# A nanobody against an archaeal DUF2299 protein

The target was an archaeal DUF2299 domain-containing protein. Its binding site was a β-sheet face with exposed aromatic and basic side chains, bordered by a largely acidic loop.

Target sequence: MEDETVPQTTGEARERIKSWLTEERLLKETVEDERLSFHFACEYPVGSGRHMNVFQPKDHEDLIVIFSRIRLVDLHKNALAAMPQKEKERLIWQMRYDLLFRESSFEMEMKEGELEGFRFTRELYADGLNKNLFMDAIRENFKGELYVIWKFQEVFGEGQAARISGPPEPMYC

Starting nanobody sequence: QLQLVESGGGLVQAGGSMRLSCAASRNVSFFEMGWHRQAPGKQRELVAKIELDYIDYADSVKGRFTISRDNTKNTVYLQMNSLKVEDTAVYYCAAGGFYSDDYYWGQGTQVTVSS

Structure prediction before any mutation:
Amino acid sequence: MEDETVPQTTGEARERIKSWLTEERLLKETVEDERLSFHFACEYPVGSGRHMNVFQPKDHEDLIVIFSRIRLVDLHKNALAAMPQKEKERLIWQMRYDLLFRESSFEMEMKEGELEGFRFTRELYADGLNKNLFMDAIRENFKGELYVIWKFQEVFGEGQAARISGPPEPMYC
Amino acid sequence: QLQLVESGGGLVQAGGSMRLSCAASRNVSFFEMGWHRQAPGKQRELVAKIELDYIDYADSVKGRFTISRDNTKNTVYLQMNSLKVEDTAVYYCAAGGFYSDDYYWGQGTQVTVSS
Repeated sequence: MEDETVPQTTGEARERIKSWLTEERLLKETVEDERLSFHFACEYPVGSGRHMNVFQPKDHEDLIVIFSRIRLVDLHKNALAAMPQKEKERLIWQMRYDLLFRESSFEMEMKEGELEGFRFTRELYADGLNKNLFMDAIRENFKGELYVIWKFQEVFGEGQAARISGPPEPMYC
Repeated sequence: QLQLVESGGGLVQAGGSMRLSCAASRNVSFFEMGWHRQAPGKQRELVAKIELDYIDYADSVKGRFTISRDNTKNTVYLQMNSLKVEDTAVYYCAAGGFYSDDYYWGQGTQVTVSS
């Protein structure tokens, strides 16, 4: 197959994505990492302080990954650890089912059997990618984070330490 | 090509303090940085990690060790206080991927705590 787009797909996708991120004012830094063909560190939503990453793994020239991570603050980790086991298990399964059918994949991060946070991943293929599809994927990844934020606020309430007041403290999420 | 170089290890008496440094060859402000250690005959274990403003410690070192970083110098620190003989190990600096479990590792620095 002599499709000129295959050898140049990485370069075209990289420059298109960089342009879209710049237009939307999401781009914070181009990160050098030899494991990746490219990596853009982003802020989404704009001005929020929330990080989102857009990258291409080496040796996967047609794959674009949007990745974000949210970590529980200590207040909520402690509240979760103190829950009766049956109620904790019910909550965890509820969250699994709530996230199951979203477009972004999720993983629960565990430390010594306790929930520490969530990872959200959206994989896109450069073939047919346009700004509308790309930005929809960005928003979808963020909705996963927002779900976690709202679920823990609903169940445990908002931690007072999450308010902005001085040195950076672990924000809720 | 990211390179991590540890320094500051050595011999210290139990109850003493020691500060380790990890110099990175370039900007690591968007990496998860951490300290791991490996005692003789044991598996390597996480000691402390820092990502943006998130910090976590192994239970065995909480309250005694403090991780910090200076992004203007591309350097991560581990302040170790109230050292115990069981803290004796080779300490490794690690830079993790936010996505992958594939880490960059330093060559390690020996910390020996004598009673």

None of these binders was made or assayed, so all structures and binding outcomes are predictions. Numbering is sequential along each chain and follows no antibody scheme.

In the starting model, the binder's CDR1 lay over target E29, V31 and A41, while CDR2 ran past target H51, R71 and K111. CDR3 covered target F55 and F67 and reached the loop at target D33 to R35. Each mutant was built on the best design so far, the baseline, and compared with it.

## CDR2 and its neighbours

In silico, the affinity of the F31M/L52I/D53E mutant fell far below the baseline's. Binder F31 had rested on target V31 and D33, and binder L52 on target H51, while binder D53 had no stable partner. The mutant could not be placed reliably, so contacts did not explain why such mild substitutions cost so much.

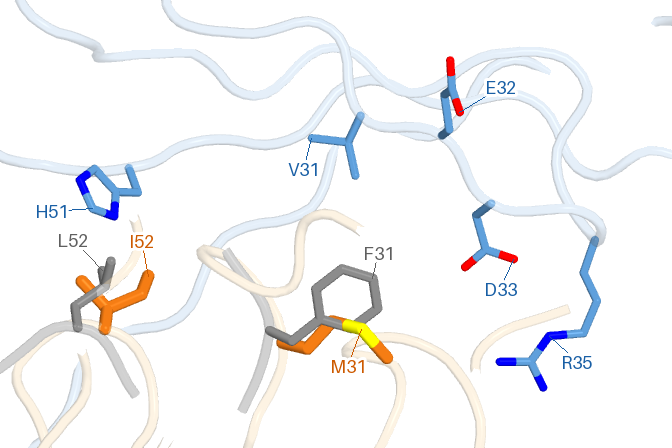
F31M and L52I are shown near target V31, D33 and H51, with old side chains gray, new ones orange and target residues blue. In every panel, a dashed line is a polar contact in that particular model; the text counts only contacts that most of the models share.

D53N, D56S and Y103W together greatly weakened predicted affinity. Binder D56 had formed a salt bridge with target K111, and binder Y103 had only grazed target R35. Serine cannot supply that charge pairing, but with no dependable model of the complex, the other substitutions remained suspects too.

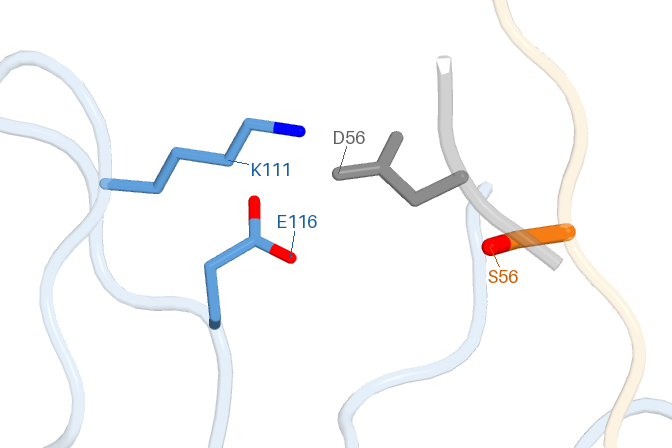
D56S is shown with target K111 and E116.

With L52F and Y103V, the binder was predicted to bind far less tightly. The original side chains had leaned on target H51 and brushed target R35, respectively. Those modest contacts did not account for the loss, and no convincing binding mode emerged.

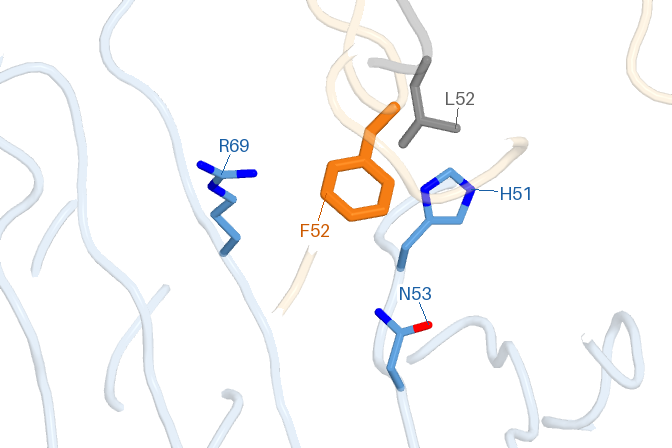
L52F is shown beside target H51, N53 and R69.

Once E51A, Y54L and Y57L were introduced, the modelled interaction weakened sharply and its geometry became uncertain. Binder E51 had paired with target R69 and R71, binder Y54 had lain against R71 and hydrogen-bonded to target E116, and binder Y57 had made a backbone hydrogen bond to target K111. Removing both the carboxylate and the Y54 hydroxyl plausibly undid this polar network.

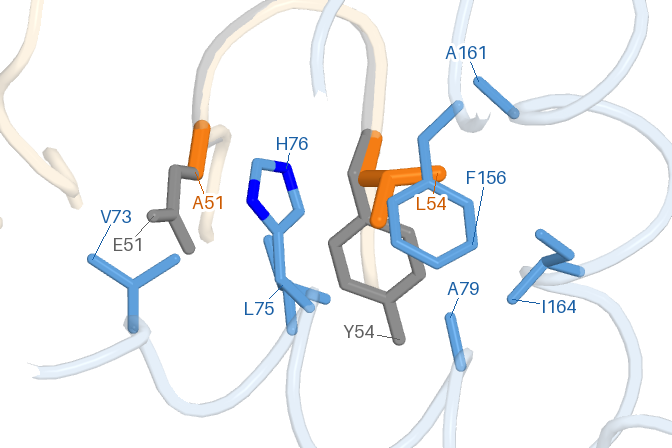
Y54L and E51A are shown near target V73, L75, H76 and F156, with the old binder superimposed on the new pose.

## CDR3, CDR1 and the sheet face

The combination E51D/G97K/F98L was computed to be strongly affinity-reducing, leaving no trustworthy pose. Binder F98 had nestled among target H39, N53, F55 and F67, and binder G97 had skimmed target R35 and R69. Lysine may have been repelled by those arginines, while the shorter aspartate may have struggled to reach target R69 and R71.

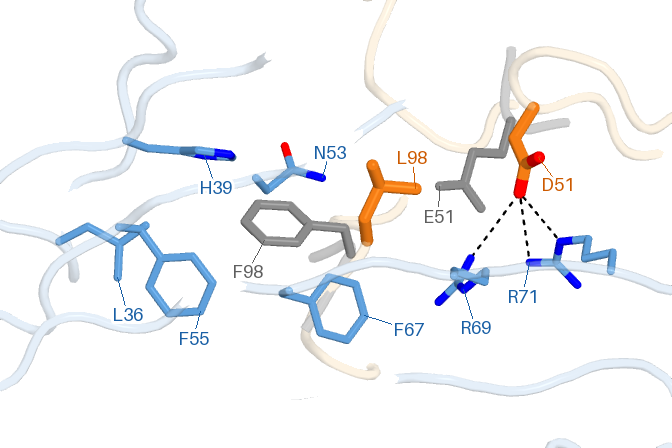
F98L and E51D are shown with target H39, F55, F67, R69 and R71.

For Y54Q/Y99F/D102Q, computed affinity dropped far below the baseline's. Binder Y54 had engaged target R71 and E116, binder Y99 had covered target F55 and V65, and binder D102 had made a backbone hydrogen bond to target R35. Losing a ring beside one arginine and an acid near another could have mattered, though the new contacts were too uncertain to tell.

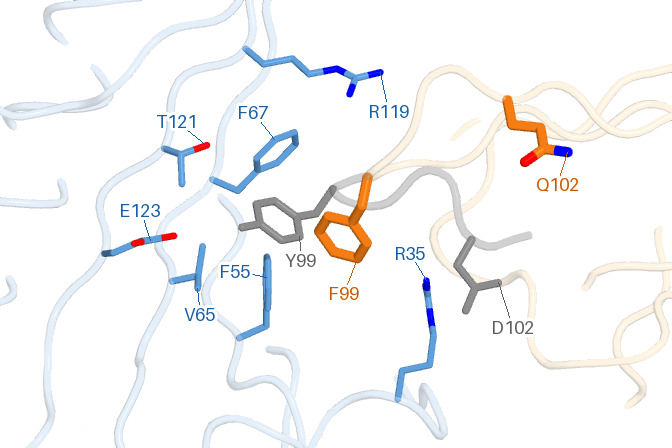
Y99F and D102Q are shown with target R35, F55, V65 and F67.

F31Y, G97L and S100P together improved predicted affinity. Where phenylalanine had offered only packing, binder Y31 hydrogen-bonded to target D33 and the backbone of target E32, as suits a hydroxyl beside an acidic loop. Binder L97 filled space against target D33 and H39, and binder P100 just reached target R119. The gains apparently outweighed losses at target K111, namely the packing of binder D56 and the backbone hydrogen bond of binder Y57. All three substitutions entered the baseline, their separate contributions unresolved.

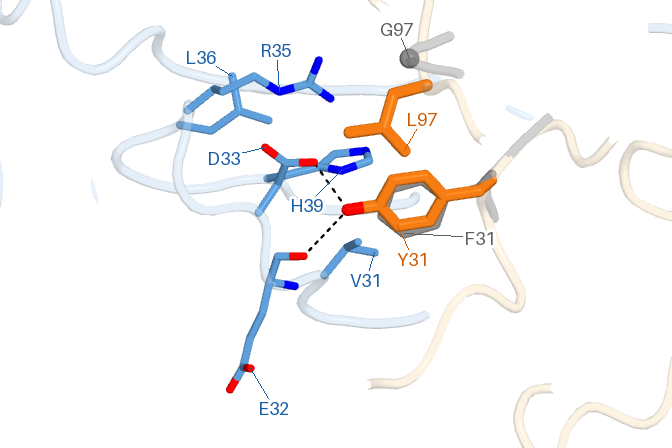
F31Y and G97L are shown with target V31, E32, D33 and H39.

With L52I, Y54W and F98L, the binder was expected to bind less tightly than this new baseline. Binder I52 still met target H51, and binder W54 extended beyond target R71 to L72 and C173. Binder L98, however, kept only target F67, giving up H39, N53, F55 and a backbone hydrogen bond to R69. Uncovering that patch may have cost more than the tryptophan added.

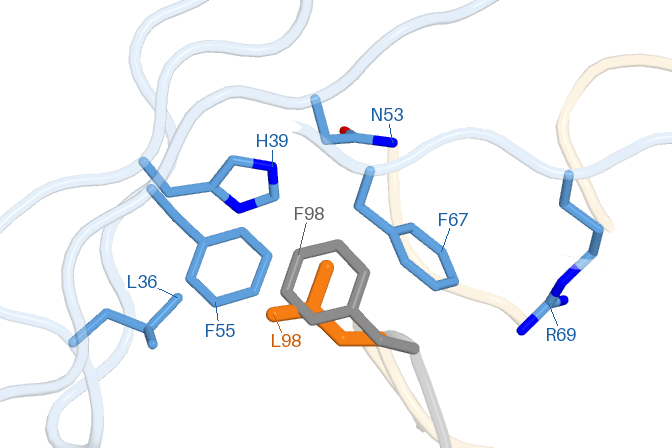
F98L is shown among target H39, N53, F55, F67 and R69.

Once F30L, L52I and F98G were in place, the predicted interaction weakened drastically, and the binder had no well-defined position. Binder F30 had covered target E29, V31 and A41, and binder L52 had touched target H51. Shrinking residue 30 while removing the side chain at 98 probably stripped too much nonpolar surface from the interface.

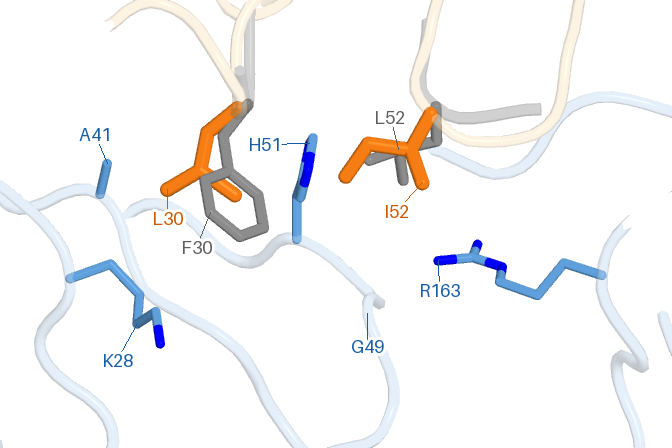
F30L and L52I are shown near target K28, A41 and H51, with the old binder overlaid on the new pose.

## The arginine pair and the acidic loop

The E51R/Y57K/Y104H mutant was modelled as a strongly affinity-reducing change, without a credible bound structure. Arginine put positive charge where binder E51 had paired with target R69 and R71, making repulsion likely. Binder Y57 had been only marginally in contact with target K111, but binder Y104 had lain along and hydrogen-bonded to target D33, E34 and R35, a span histidine might not match.

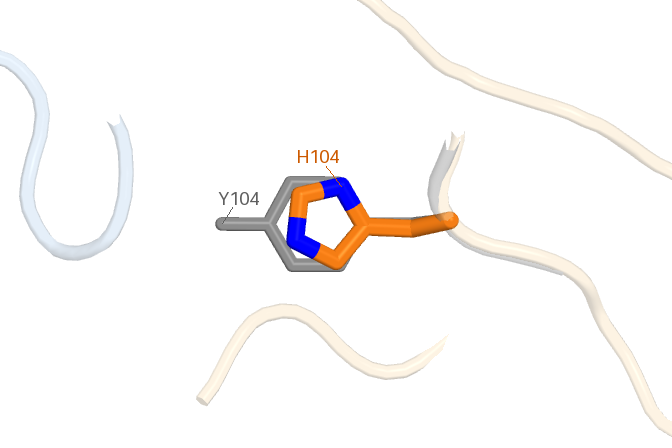
Y104H is shown with the old binder superimposed on the new pose.

In silico, the affinity of E32A/Y104K declined steeply relative to the baseline. Alanine removed binder E32's salt bridges to target R69 and R71, and lysine replaced the ring lying along target D33 to R35. A positive charge might seem to suit that acidic loop, but any benefit fell short here, and the complex could not be modelled with confidence.

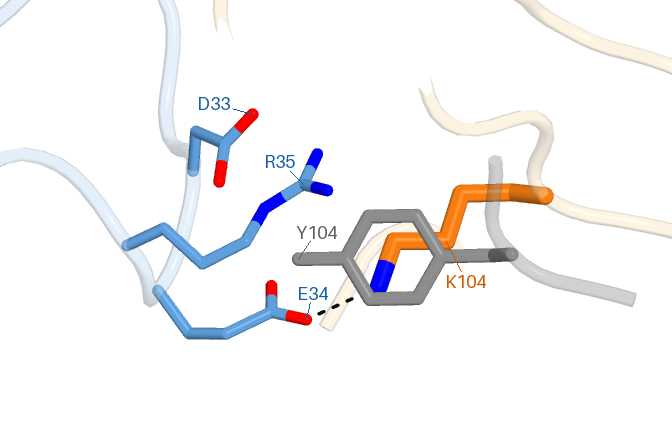
Y104K is shown beside target D33, E34 and R35.

## The aromatic patch and its rim

F30Y, F98P and Y99W together raised predicted affinity and were carried into the baseline. Binder Y30 kept the contacts with target E29, V31 and A41. Binder P98 retained only target F67, much as leucine had, but binder W99 now reached target L36, F55 and P57, whereas the baseline's tyrosine had met only F67. The broad indole may have taken over covering the patch, while proline perhaps stiffened the loop.

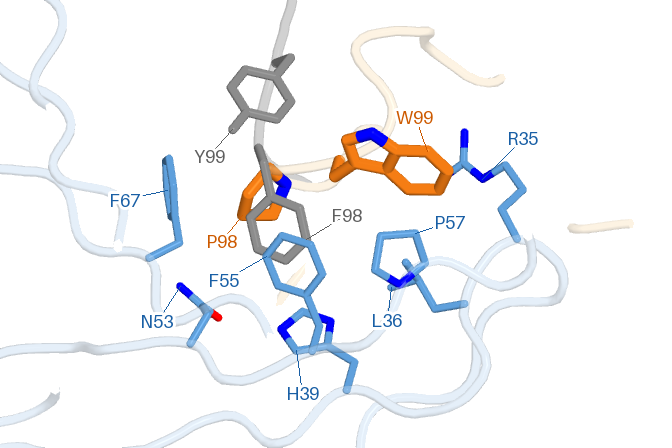
F98P and Y99W are shown with target L36, F55, P57 and F67.

With Y30H and Y31K, the modelled binder appeared to bind less tightly. Binder H30 kept its packing and added a hydrogen bond to target E29, while binder K31 traded tyrosine's hydrogen bonds for a salt bridge to target D33. Nearby, binder R26 lost its own bridge to D33, and binder L97 shifted from target D33 and H39 to R35. The new charge pair thus seemed to displace existing interactions.

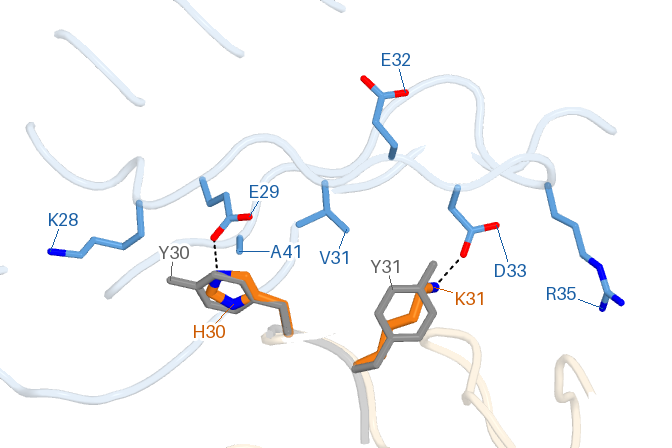
Y30H and Y31K are shown with target E29, V31, E32, D33 and A41.

Once L97G, P98F and P100G were introduced, the computed interaction weakened. Binder F98 regained target H39, N53 and F55, but the glycines gave up leucine's packing against target V31, D33 and H39 and proline's against target R35. Binder R26 and Y31 also lost their bonds to target D33, although new salt bridges formed elsewhere. A more flexible, less filled CDR3 was a plausible cause.

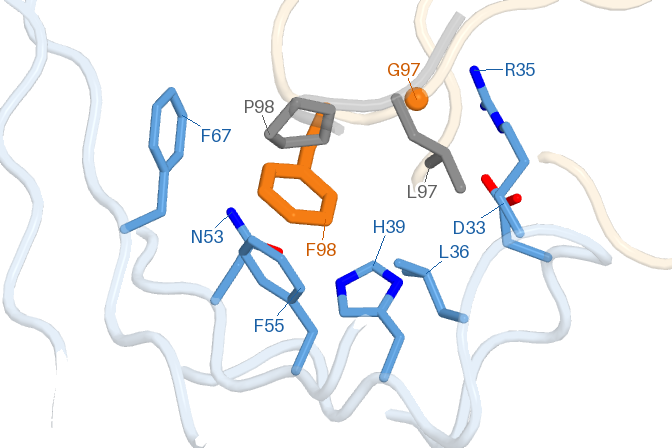
P98F and L97G are shown with target D33, R35, H39, F55 and F67.

The L52F/P100S pair was predicted to be affinity-enhancing and was kept. Binder F52 met target H51 as leucine had, perhaps with better ring-to-ring contact, while binder S100 only grazed target R35. Binder P98 gained a backbone hydrogen bond to target R69, binder W99 exchanged target P57 for H39, and binder L97 exchanged target H39 for L36, suggesting that CDR3 had resettled. L52F had earlier accompanied a large loss alongside Y103V, so that result may have reflected its partner or the different background.

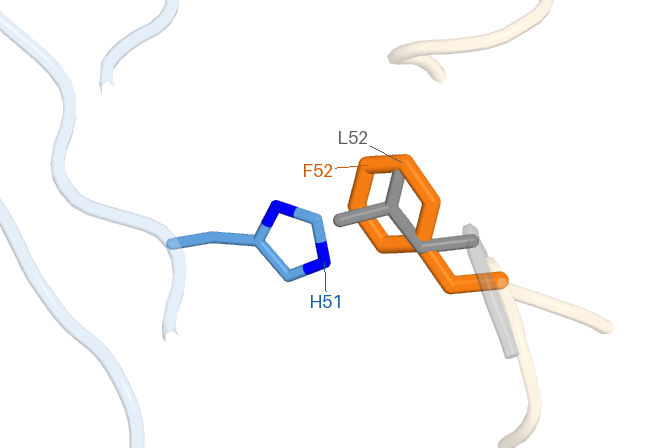
L52F is shown against target H51.

## The whole interface

That mutant was the best design overall, with predicted binding far better than the starting nanobody's. It carried F30Y, F31Y, L52F, G97L, F98P and Y99W, with position 100 back to serine.

Final nanobody sequence: QLQLVESGGGLVQAGGSMRLSCAASRNVSYYEMGWHRQAPGKQRELVAKIEFDYIDYADSVKGRFTISRDNTKNTVYLQMNSLKVEDTAVYYCAAGLPWSDDYYWGQGTQVTVSS

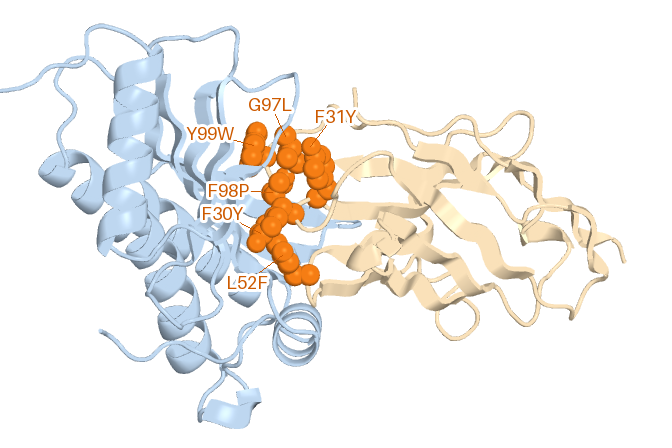
The final complex is shown with the target pale blue, the binder pale orange and side chains that differ from the start as orange spheres.

The predictions favored a binder that covered the target's aromatic patch and matched the charges around it. In CDR3, that meant leucine at 97 and a large aromatic over target F55, best supplied by W99 next to P98. Binder glutamates at 32 and 51 answered target R69 and R71, while binder Y54 and D56 served target E116 and K111. The acidic loop was held by hydrogen-bonding tyrosines at binder 31 and 104, supported by binder R26. Rings at binder 30 and 52 covered target V31 and H51.

The predictions disfavored mutants that removed or reversed the acids facing the arginines, replaced binder Y54 or Y104, put lysine at 31 or 97, added glycines to CDR3, or shrank residue 98 without a larger ring at 99. Because every mutant combined substitutions, these preferences were inferred from groups of changes, and no single residue's effect was isolated.